# Designing a Binder for the HrcA DNA-Binding Domain

Target, the winged helix-turn-helix DNA-binding domain of the transcription repressor HrcA from Halosimplex: MSADSLDLYETQRRTLTVLVNEYQQRDSPVNSSVLAERMDRTPGTIRNKMPQLESLGLVEGVAGPTGGYEPTEKAFRVLDRDPDTDRESVTVAHGFERVDATVESVSFTNVNHPSDCRAWIEFQTALPSVDVGDPIAVGPTAQAGLVVAGEVHTTNDTGNRISIVVSGIEAPVTDE

Starting binder, a 69-residue minibinder: SNSREIYRFIRFLLRFIKMYARKYGDKELEDKAIRLLERVDDLSPEEAERRSSEITEEAKELARRAKAQ

Structure prediction before any mutation:
Amino acid sequence: MSADSLDLYETQRRTLTVLVNEYQQRDSPVNSSVLAERMDRTPGTIRNKMPQLESLGLVEGVAGPTGGYEPTEKAFRVLDRDPDTDRESVTVAHGFERVDATVESVSFTNVNHPSDCRAWIEFQTALPSVDVGDPIAVGPTAQAGLVVAGEVHTTNDTGNRISIVVSGIEAPVTDE
Amino acid sequence: SNSREIYRFIRFLLRFIKMYARKYGDKELEDKAIRLLERVDDLSPEEAERRSSEITEEAKELARRAKAQ
Repeated sequence: MSADSLDLYETQRRTLTVLVNEYQQRDSPVNSSVLAERMDRTPGTIRNKMPQLESLGLVEGVAGPTGGYEPTEKAFRVLDRDPDTDRESVTVAHGFERVDATVESVSFTNVNHPSDCRAWIEFQTALPSVDVGDPIAVGPTAQAGLVVAGEVHTTNDTGNRISIVVSGIEAPVTDE
Repeated sequence: SNSREIYRFIRFLLRFIKMYARKYGDKELEDKAIRLLERVDDLSPEEAERRSSEITEEAKELARRAKAQ
């Protein structure tokens, strides 16, 4: 069975995801204290999780005072992540131009409708000058590589949530 | 690097234009977006860096066409 089809317990996946996120930002081994802080756990608890991740070929230990843990290429494949990206936040385009905005969530609605799938996009702060019908896209997402594109249908009163009619969705192919 | 970031945004933008053009049945725009994506994906990192200005302007032209819809 290939590494790309490996099933992980949720806690293993969560630990591995945090490691990959920190590794991509730091471009260096991540010690157990850093991981513990990010996961609200103790360093000892983190160290206890690592042997199984190492035996699965997902993590390598690096010795020394600047050491810690590194994700392997298999870890990136299992998580369907691009090892060359240093981004955790999605890109936002409004009117086919980049905007400086941070996406909090994407929630699909109306999914059983044969021709009118919708989504809510929630932003940390309101987008300025958004009108009904405006094309908008967000992505790719960090774990799934998801890109969602559509046209503005409505916004909430504060302007930080936008409903779209979905034009298309793209994600990486995980199996061929 | 700045070139890698520009490359990632251009690919994202072209995917956006492609999906938009497909929804509205604009086959010419869709095909142009697909062809530019294929060209961008075929470039080495060095070629993409050298040609990033050219690629950016081509993508912006497709975006302007999409806006005129």

The site on the target combines a greasy strand surface (A93, I136, A137, V138, V147, A149), a loop carrying F96, E97 and R98, and acidic residues, notably E151 and E170. The starting binder lays its first helix across it. Binder F12 and F16 cover the strands, F9 meets T91 and R98, and L13, I17 and Y20 gather around F96. Binder R15 and K18 form salt bridges with E170, and Y24 hydrogen-bonds to E151. From helix 3, A63 and A66 touch F96, while K67 pairs with E97.

Every structure and every effect on binding below is a reasonable guess from a prediction model, not a measurement. Each design modifies the current lead, which is replaced only when a design is predicted to do better.

## 1. F12->P/F16->Y

Q: Categorise F12->P/F16->Y: affinity-enhancing, affinity-reducing, or affinity-neutral.

A: Affinity-reducing, by a wide predicted margin, so the starting binder remains the current lead. F12 covers T91, A93, A137, V138, G139 and V147; F16 covers A93, F96, P135, I136, A137 and A149. With both changed, the model finds no dependable docking. Proline disrupts helices, a likely contributor, though the two mutations are not separated.

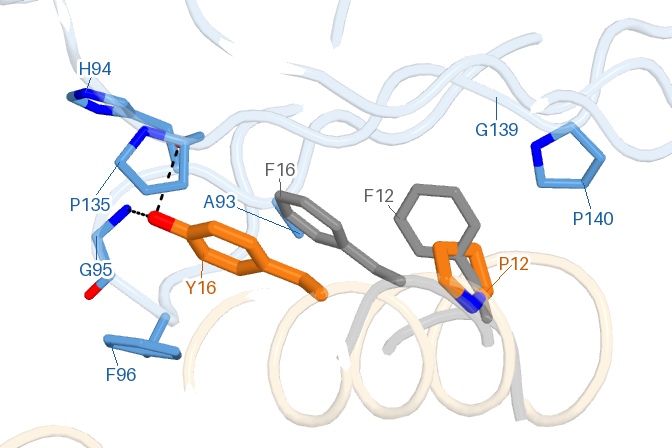
Close-up of F16->Y and F12->P near target residues A93, F96 and P135, with the old side chain gray, the new one orange and the target's residues blue. Dashes in these pictures mark polar contacts in a single prediction; the text goes by what most predictions agree on, which may be fewer bonds.

## 2. F12->Y/L13->I/R15->F

Q: Is binding to the target enhanced by the F12->Y/L13->I/R15->F variant?

A: No, it is predicted to be greatly diminished, and the current lead stands. F12 sits on the strands, L13 touches F96, and R15 rests on V147 while pairing with E170. The new contacts cannot be read, because the predicted placement is unreliable. One plausible cost is charge: phenylalanine at 15 cannot form a salt bridge with E170.

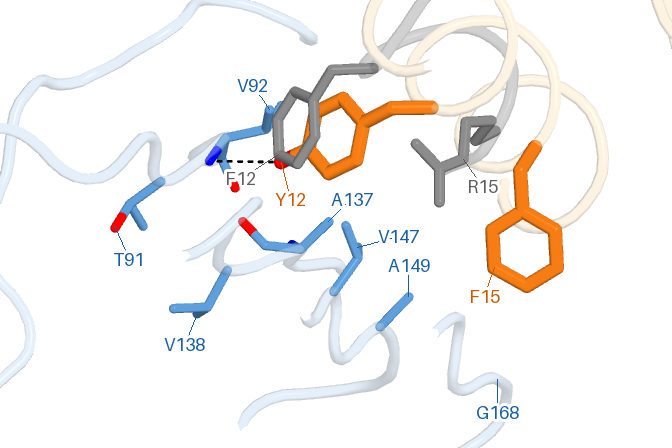
Close-up of F12->Y and R15->F near target residues V138, V147 and A149.

## 3. F12->A/K67->T

Q: After F12->A/K67->T, how well does this binder bind?

A: Probably much less well than before, so the current lead is kept. F12 fills the surface between T91 and V147, and K67 touches F96 and pairs with E97. Neither replacement has a trustworthy position in the model. Alanine is far smaller than phenylalanine, which may leave the strand surface poorly covered, but the loss of K67 could matter too.

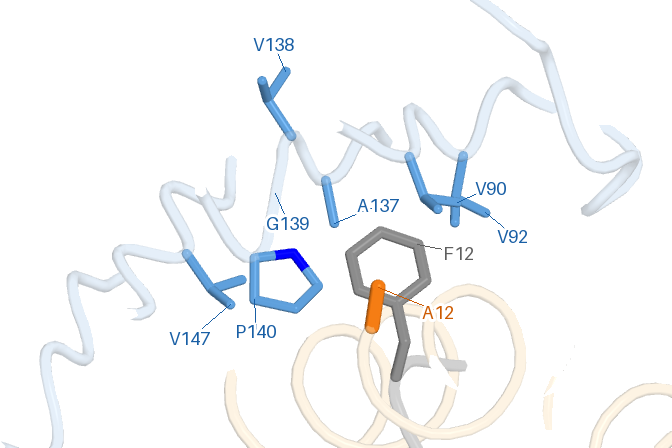
Close-up of F12->A near target residues A137, V138 and V147.

## 4. F12->A/F16->N/A66->G

Q: Does F12->A/F16->N/A66->G favour binding or disfavour it?

A: It strongly disfavours it, by prediction, and the current lead is unchanged. Here a docked pose does emerge, but shifted. A12 keeps only V147. N16 keeps F96 and A149 and hydrogen-bonds to the backbone of I136, while G66 loses its touch on F96. The salt bridge from K18 to E170 also goes. New contacts from E5, R8 and F9 do not make up for this, perhaps because two large greasy side chains have been given up together.

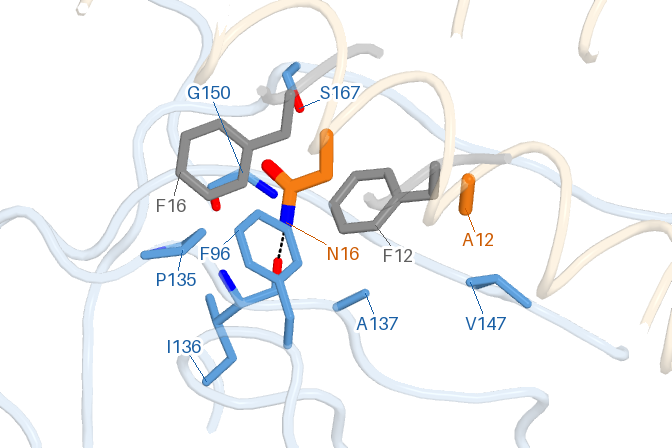
Close-up of F16->N and F12->A near target residues F96, I136 and V147, with the old binder laid onto the new pose.

## 5. R15->K/F16->V

Q: Does R15->K/F16->V make the binder–target association less stable?

A: Yes, the association is predicted to become much less stable, and the current lead stays. K15 keeps its positive charge but only grazes E170, and it loses V147. V16 still meets F96 and A137 but gives up A93, P135, I136 and A149. Valine's smaller size probably explains that narrower footprint; how much each mutation costs is unknown.

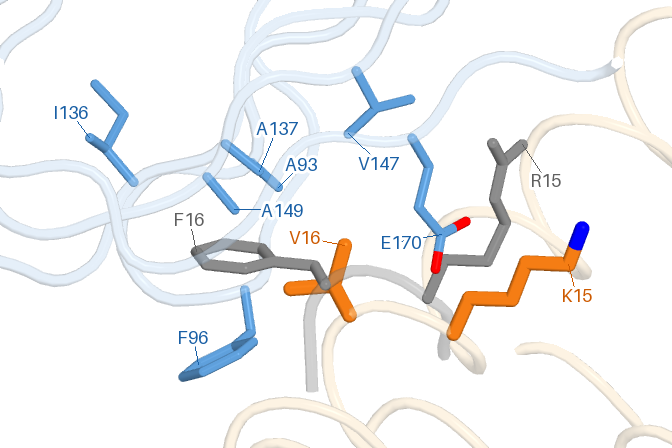
Close-up of F16->V and R15->K near target residues F96, A137 and E170.

## 6. F12->A/F16->L/Y20->M

Q: Categorise F12->A/F16->L/Y20->M: affinity-enhancing, affinity-reducing, or affinity-neutral.

A: Affinity-reducing, and predicted to be severely so; the current lead holds. F12 and F16 cover the strands, while Y20 touches F96, P135 and E151. The model gives no dependable pose for the replacements. All three side chains lose their aromatic ring, which may weaken the packing, but the design cannot show which loss matters.

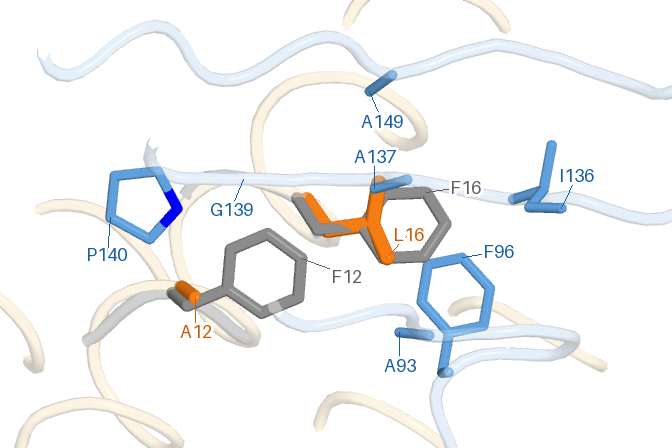
Close-up of F16->L and F12->A near target residues F96, I136 and A137, with the variant laid onto the earlier design's pose.

## 7. R15->L/F16->L/K18->M

Q: Is binding to the target enhanced by the R15->L/F16->L/K18->M variant?

A: No, it is predicted to be far weaker, so the current lead carries on. R15 and K18 both form salt bridges with E170, and F16 covers the strands beside F96. The variant's docking is too uncertain to list new contacts. Removing two positive charges opposite an acidic residue is a likely part of the cost.

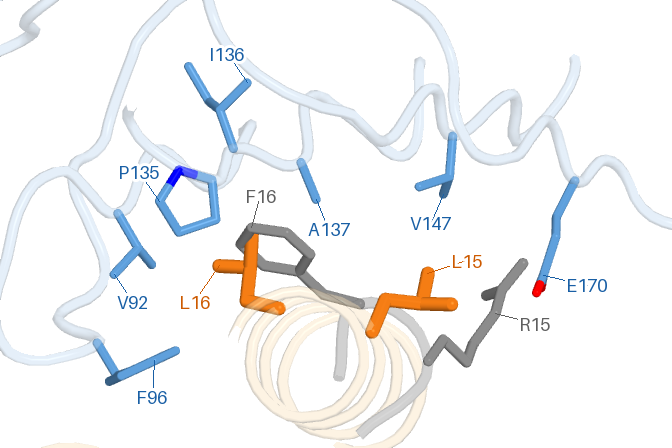
Close-up of F16->L and R15->L near target residues F96, V147 and E170.

## 8. F9->W/Y20->H

Q: After F9->W/Y20->H, how well does this binder bind?

A: Probably better than before, and this design becomes the current lead. F9 touches T91 and R98; W9 keeps both and adds A93 and E97. H20 keeps F96 but drops the contacts Y20 had with P135 and E151. Tryptophan's larger surface may account for the gain, though the two mutations were made together.

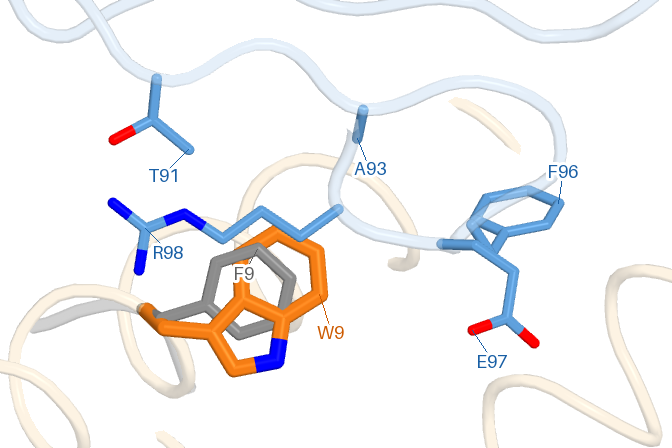
Close-up of F9->W near target residues T91, A93, E97 and R98.

## 9. W9->Y/Y24->K

Q: Does W9->Y/Y24->K favour binding or disfavour it?

A: Neither, it seems: predicted binding is about the same, and the current lead is retained. Y9 loses A93 and E97 but keeps T91 and R98, and hydrogen-bonds to the backbone of R98. K24 swaps the hydrogen bond from Y24 to E151 for a salt bridge. F12 also picks up P140. Lysine's positive charge suits E151, which may help keep the balance even.

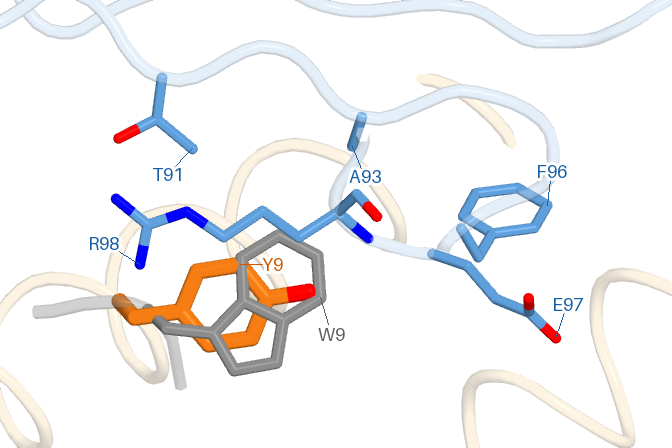
Close-up of W9->Y near target residues T91, E97 and R98.

## 10. W9->F/F16->L/M19->F

Q: Does W9->F/F16->L/M19->F make the binder–target association less stable?

A: Yes, much less stable by prediction, and the current lead remains. W9 spans T91, A93, E97 and R98, F16 covers the strands, and M19 touches A149, G168, I169 and E170. No docking can be trusted for the variant. Position 9 merely returns to its starting residue, so that change alone probably does not explain so large a drop.

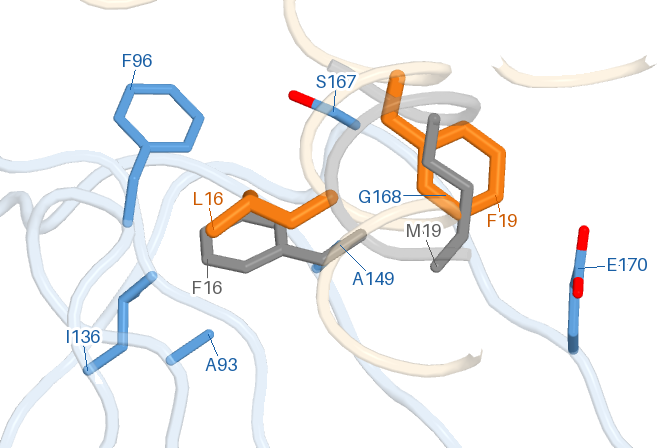
Close-up of F16->L and M19->F near target residues F96, A149 and I169's neighbours G168 and E170.

## 11. R15->L/F16->Y/K23->Q

Q: Categorise R15->L/F16->Y/K23->Q: affinity-enhancing, affinity-reducing, or affinity-neutral.

A: Affinity-reducing, with a large predicted loss; the current lead is untouched. R15 touches V147 and pairs with E170, F16 covers the strands, and K23 rests on S167. The model does not settle on a pose with the replacements. Leucine at 15 cannot pair with E170, a probable cost, though the other mutations may share the blame.

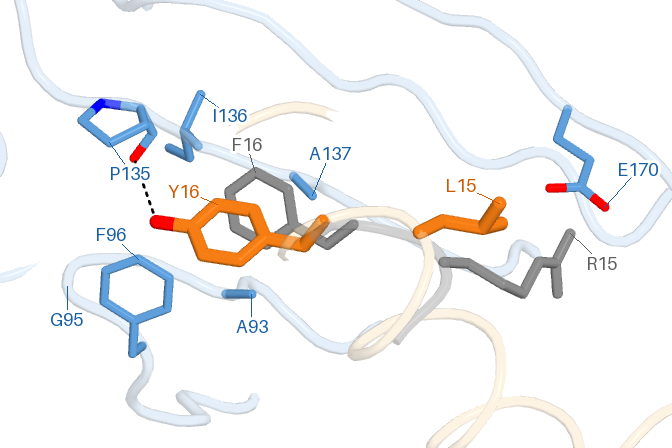
Close-up of F16->Y and R15->L near target residues F96, I136 and E170.

## 12. F16->M/I17->Y/Y24->F

Q: Is binding to the target enhanced by the F16->M/I17->Y/Y24->F variant?

A: No, it is predicted to be heavily diminished, and the current lead stays in place. The pose shifts. M16 loses F96 and A149, while Y17 trades F96 for P135 and a hydrogen bond to the backbone of G95. F24 still touches E151 but, lacking a hydroxyl, cannot hydrogen-bond to it. I10 and H20 gain contacts, yet R15 loses V147, M19 loses I169, and the salt bridge from K18 to E170 disappears.

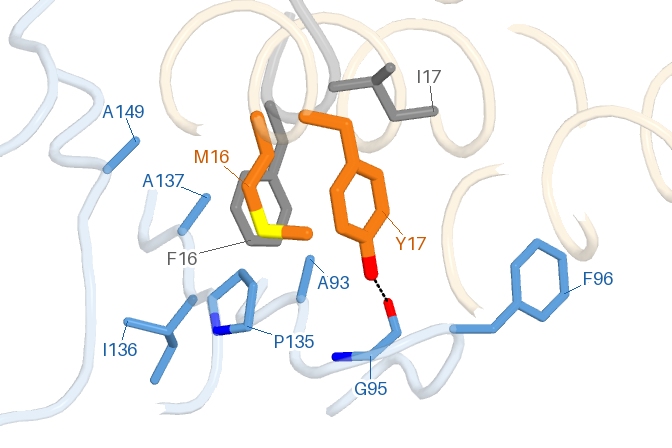
Close-up of F16->M and I17->Y near target residues G95, F96 and P135.

## 13. F12->D/H20->M/A63->M

Q: After F12->D/H20->M/A63->M, how well does this binder bind?

A: Probably far less well than before, so the current lead persists. F12 lies on the greasy strands, H20 touches F96, and A63 makes only slight contact there. The variant has no reliable predicted position. Aspartate's negative charge is a poor match for the nonpolar surface under position 12 and may well be the main problem, but this design does not isolate it.

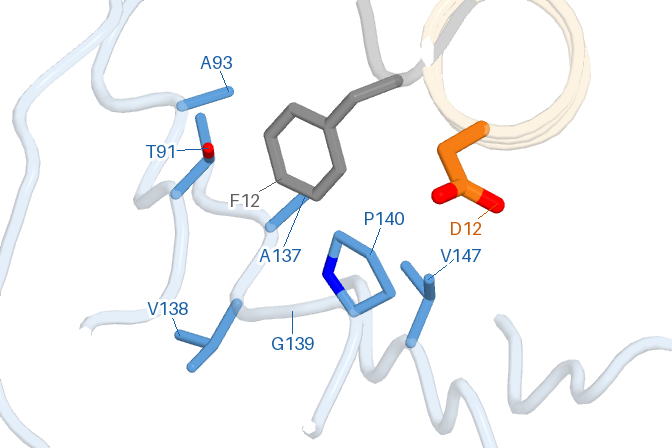
Close-up of F12->D near target residues A137, V138 and V147.

## 14. W9->M/F12->W/I17->L

Q: Does W9->M/F12->W/I17->L favour binding or disfavour it?

A: It is predicted to disfavour it strongly, and the current lead is kept. W9 reaches T91, A93, E97 and R98, F12 covers the strands, and I17 touches F96. The replacements cannot be placed with any certainty. Tryptophan is bulkier than phenylalanine and may fit poorly at 12, although losing the aromatic ring at 9 could also contribute.

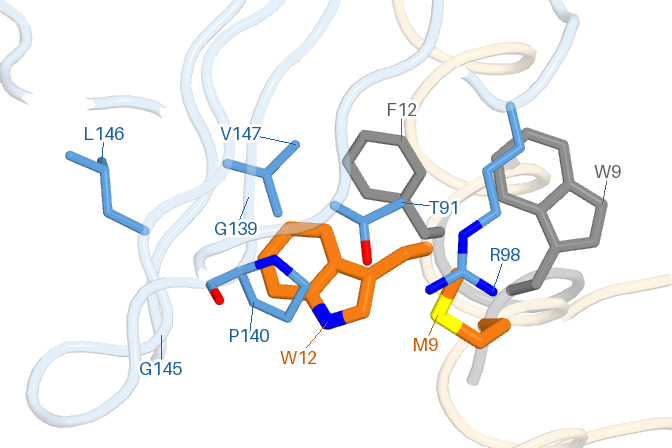
Close-up of F12->W and W9->M near target residues T91, R98 and V147, with the variant laid onto the earlier design's pose.

## 15. M19->R/A66->D/K67->F

Q: Does M19->R/A66->D/K67->F make the binder–target association less stable?

A: Yes, predicted stability falls sharply, and the current lead stands. M19 touches A149, G168, I169 and E170, A66 touches F96, and K67 meets F96 and pairs with E97. The model offers no firm pose for the new side chains. Phenylalanine at 67 gives up the charge pairing with E97, one likely cost among three changes.

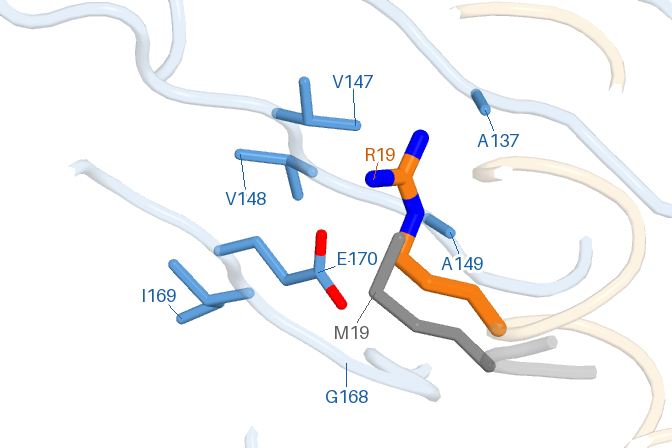
Close-up of M19->R near target residues A149, I169 and E170, with the variant laid onto the earlier design's pose.

## 16. F16->Y/H20->M

Q: Categorise F16->Y/H20->M: affinity-enhancing, affinity-reducing, or affinity-neutral.

A: Affinity-reducing, again by a large predicted margin, leaving the current lead as it was. Y16 keeps most of the packing of F16 and adds hydrogen bonds to the backbone of A93, P135 and I136. M20 keeps F96 and adds G150, and F12 gains P140. The only loss elsewhere is packing of Y24 on E151. These contacts do not explain the drop.

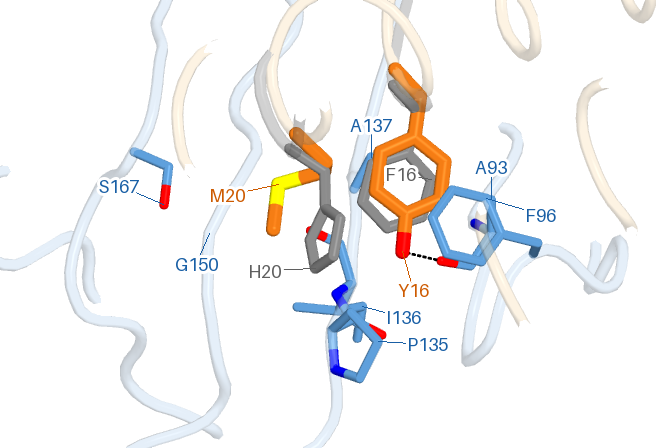
Close-up of F16->Y and H20->M near target residues A93, P135, I136 and G150.

## 17. F12->A/A66->Y

Q: Is binding to the target enhanced by the F12->A/A66->Y variant?

A: No, it is predicted to be much reduced, and the current lead continues. F12 covers the strands from T91 to V147, and A66 touches F96. Neither new side chain gets a dependable placement. Alanine's small size probably leaves too little packing at 12, but the bulky tyrosine at 66 may also interfere.

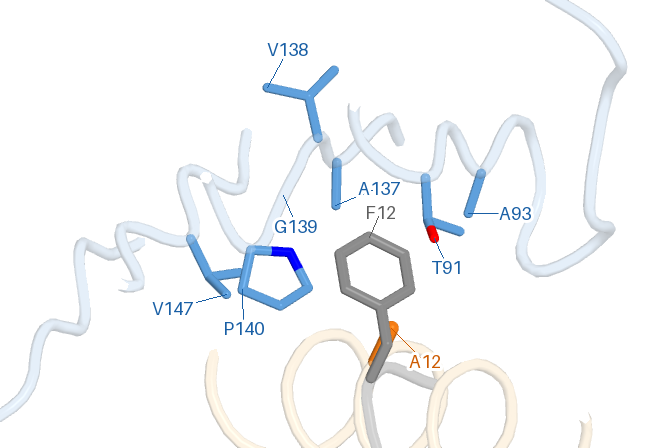
Close-up of F12->A near target residues A93, V138 and V147, with the variant laid onto the earlier design's pose.

## 18. F12->L/F16->L/A66->E

Q: After F12->L/F16->L/A66->E, how well does this binder bind?

A: Probably better than before, and this design becomes the current lead. L12 keeps T91, A137, V138 and V147 and adds V92. L16 keeps F96, P135, I136 and A137 but loses A93 and A149. E66 has no lasting contact with the target. In the shifted pose, W9 gains F96, R11 gains D175 and R15 gains V173, while M19, K23 and K67 each lose a contact. Leucine is smaller than phenylalanine but still greasy, so it may let the helix settle differently without exposing the strands.

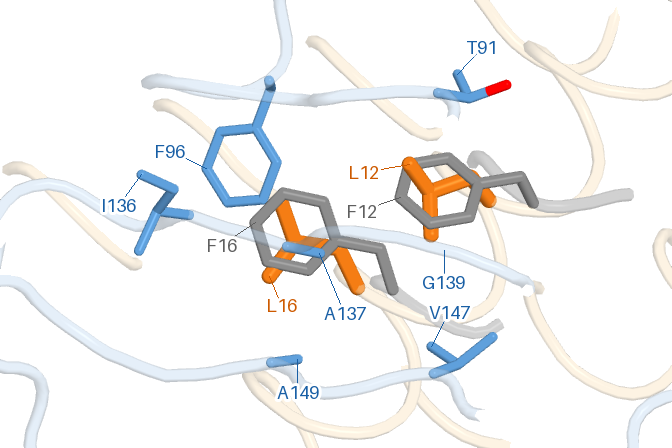
Close-up of F12->L and F16->L near target residues F96, A137 and V147.

## The final design

The last lead is the overall best, predicted to bind far better than the starting binder. It carries F9->W, F12->L, F16->L, Y20->H and A66->E.

Final binder: SNSREIYRWIRLLLRLIKMHARKYGDKELEDKAIRLLERVDDLSPEEAERRSSEITEEAKELARREKAQ

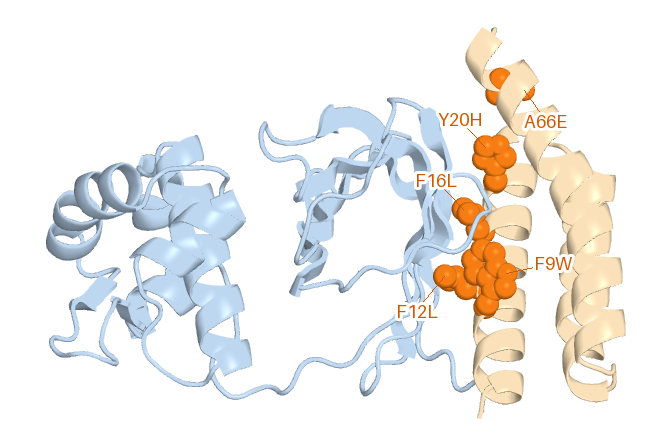
The whole final complex, with the target pale blue, the binder pale orange, and the side chains that differ from the start shown as orange spheres.

## What this target wants from a binder

The predictions favor a helix with a greasy stripe and a basic edge. Positions 12 and 16 cover the strands and call for sizeable nonpolar side chains. Leucine at both works in the final design, though F16->L also appears in failed combinations, so its partners matter. Alanine, proline, aspartate, tyrosine and tryptophan at 12 appear only in losing designs, as do asparagine, valine, methionine and tyrosine at 16. None was tested alone.

Around target F96, the final binder gathers W9, L13, L16, I17 and H20. An aromatic residue at 9 looks suitable: tryptophan came with a gain, and tyrosine held level alongside Y24->K.

The target's acidic residues reward positive charge. In the final model, R15 pairs with E170 and D175, K18 with E170, K23 with E151, K60 with E97 and K67 with D134. Replacing R15, even with lysine, always accompanied a large predicted loss, though never alone. At 24, either tyrosine or lysine can engage E151.

The predictions advise against small, charged or helix-breaking residues on the greasy stripe, and against removing the basic residues that face acids. They also caution against counting contacts alone: F16->Y/H20->M kept most of its contacts and still fared badly.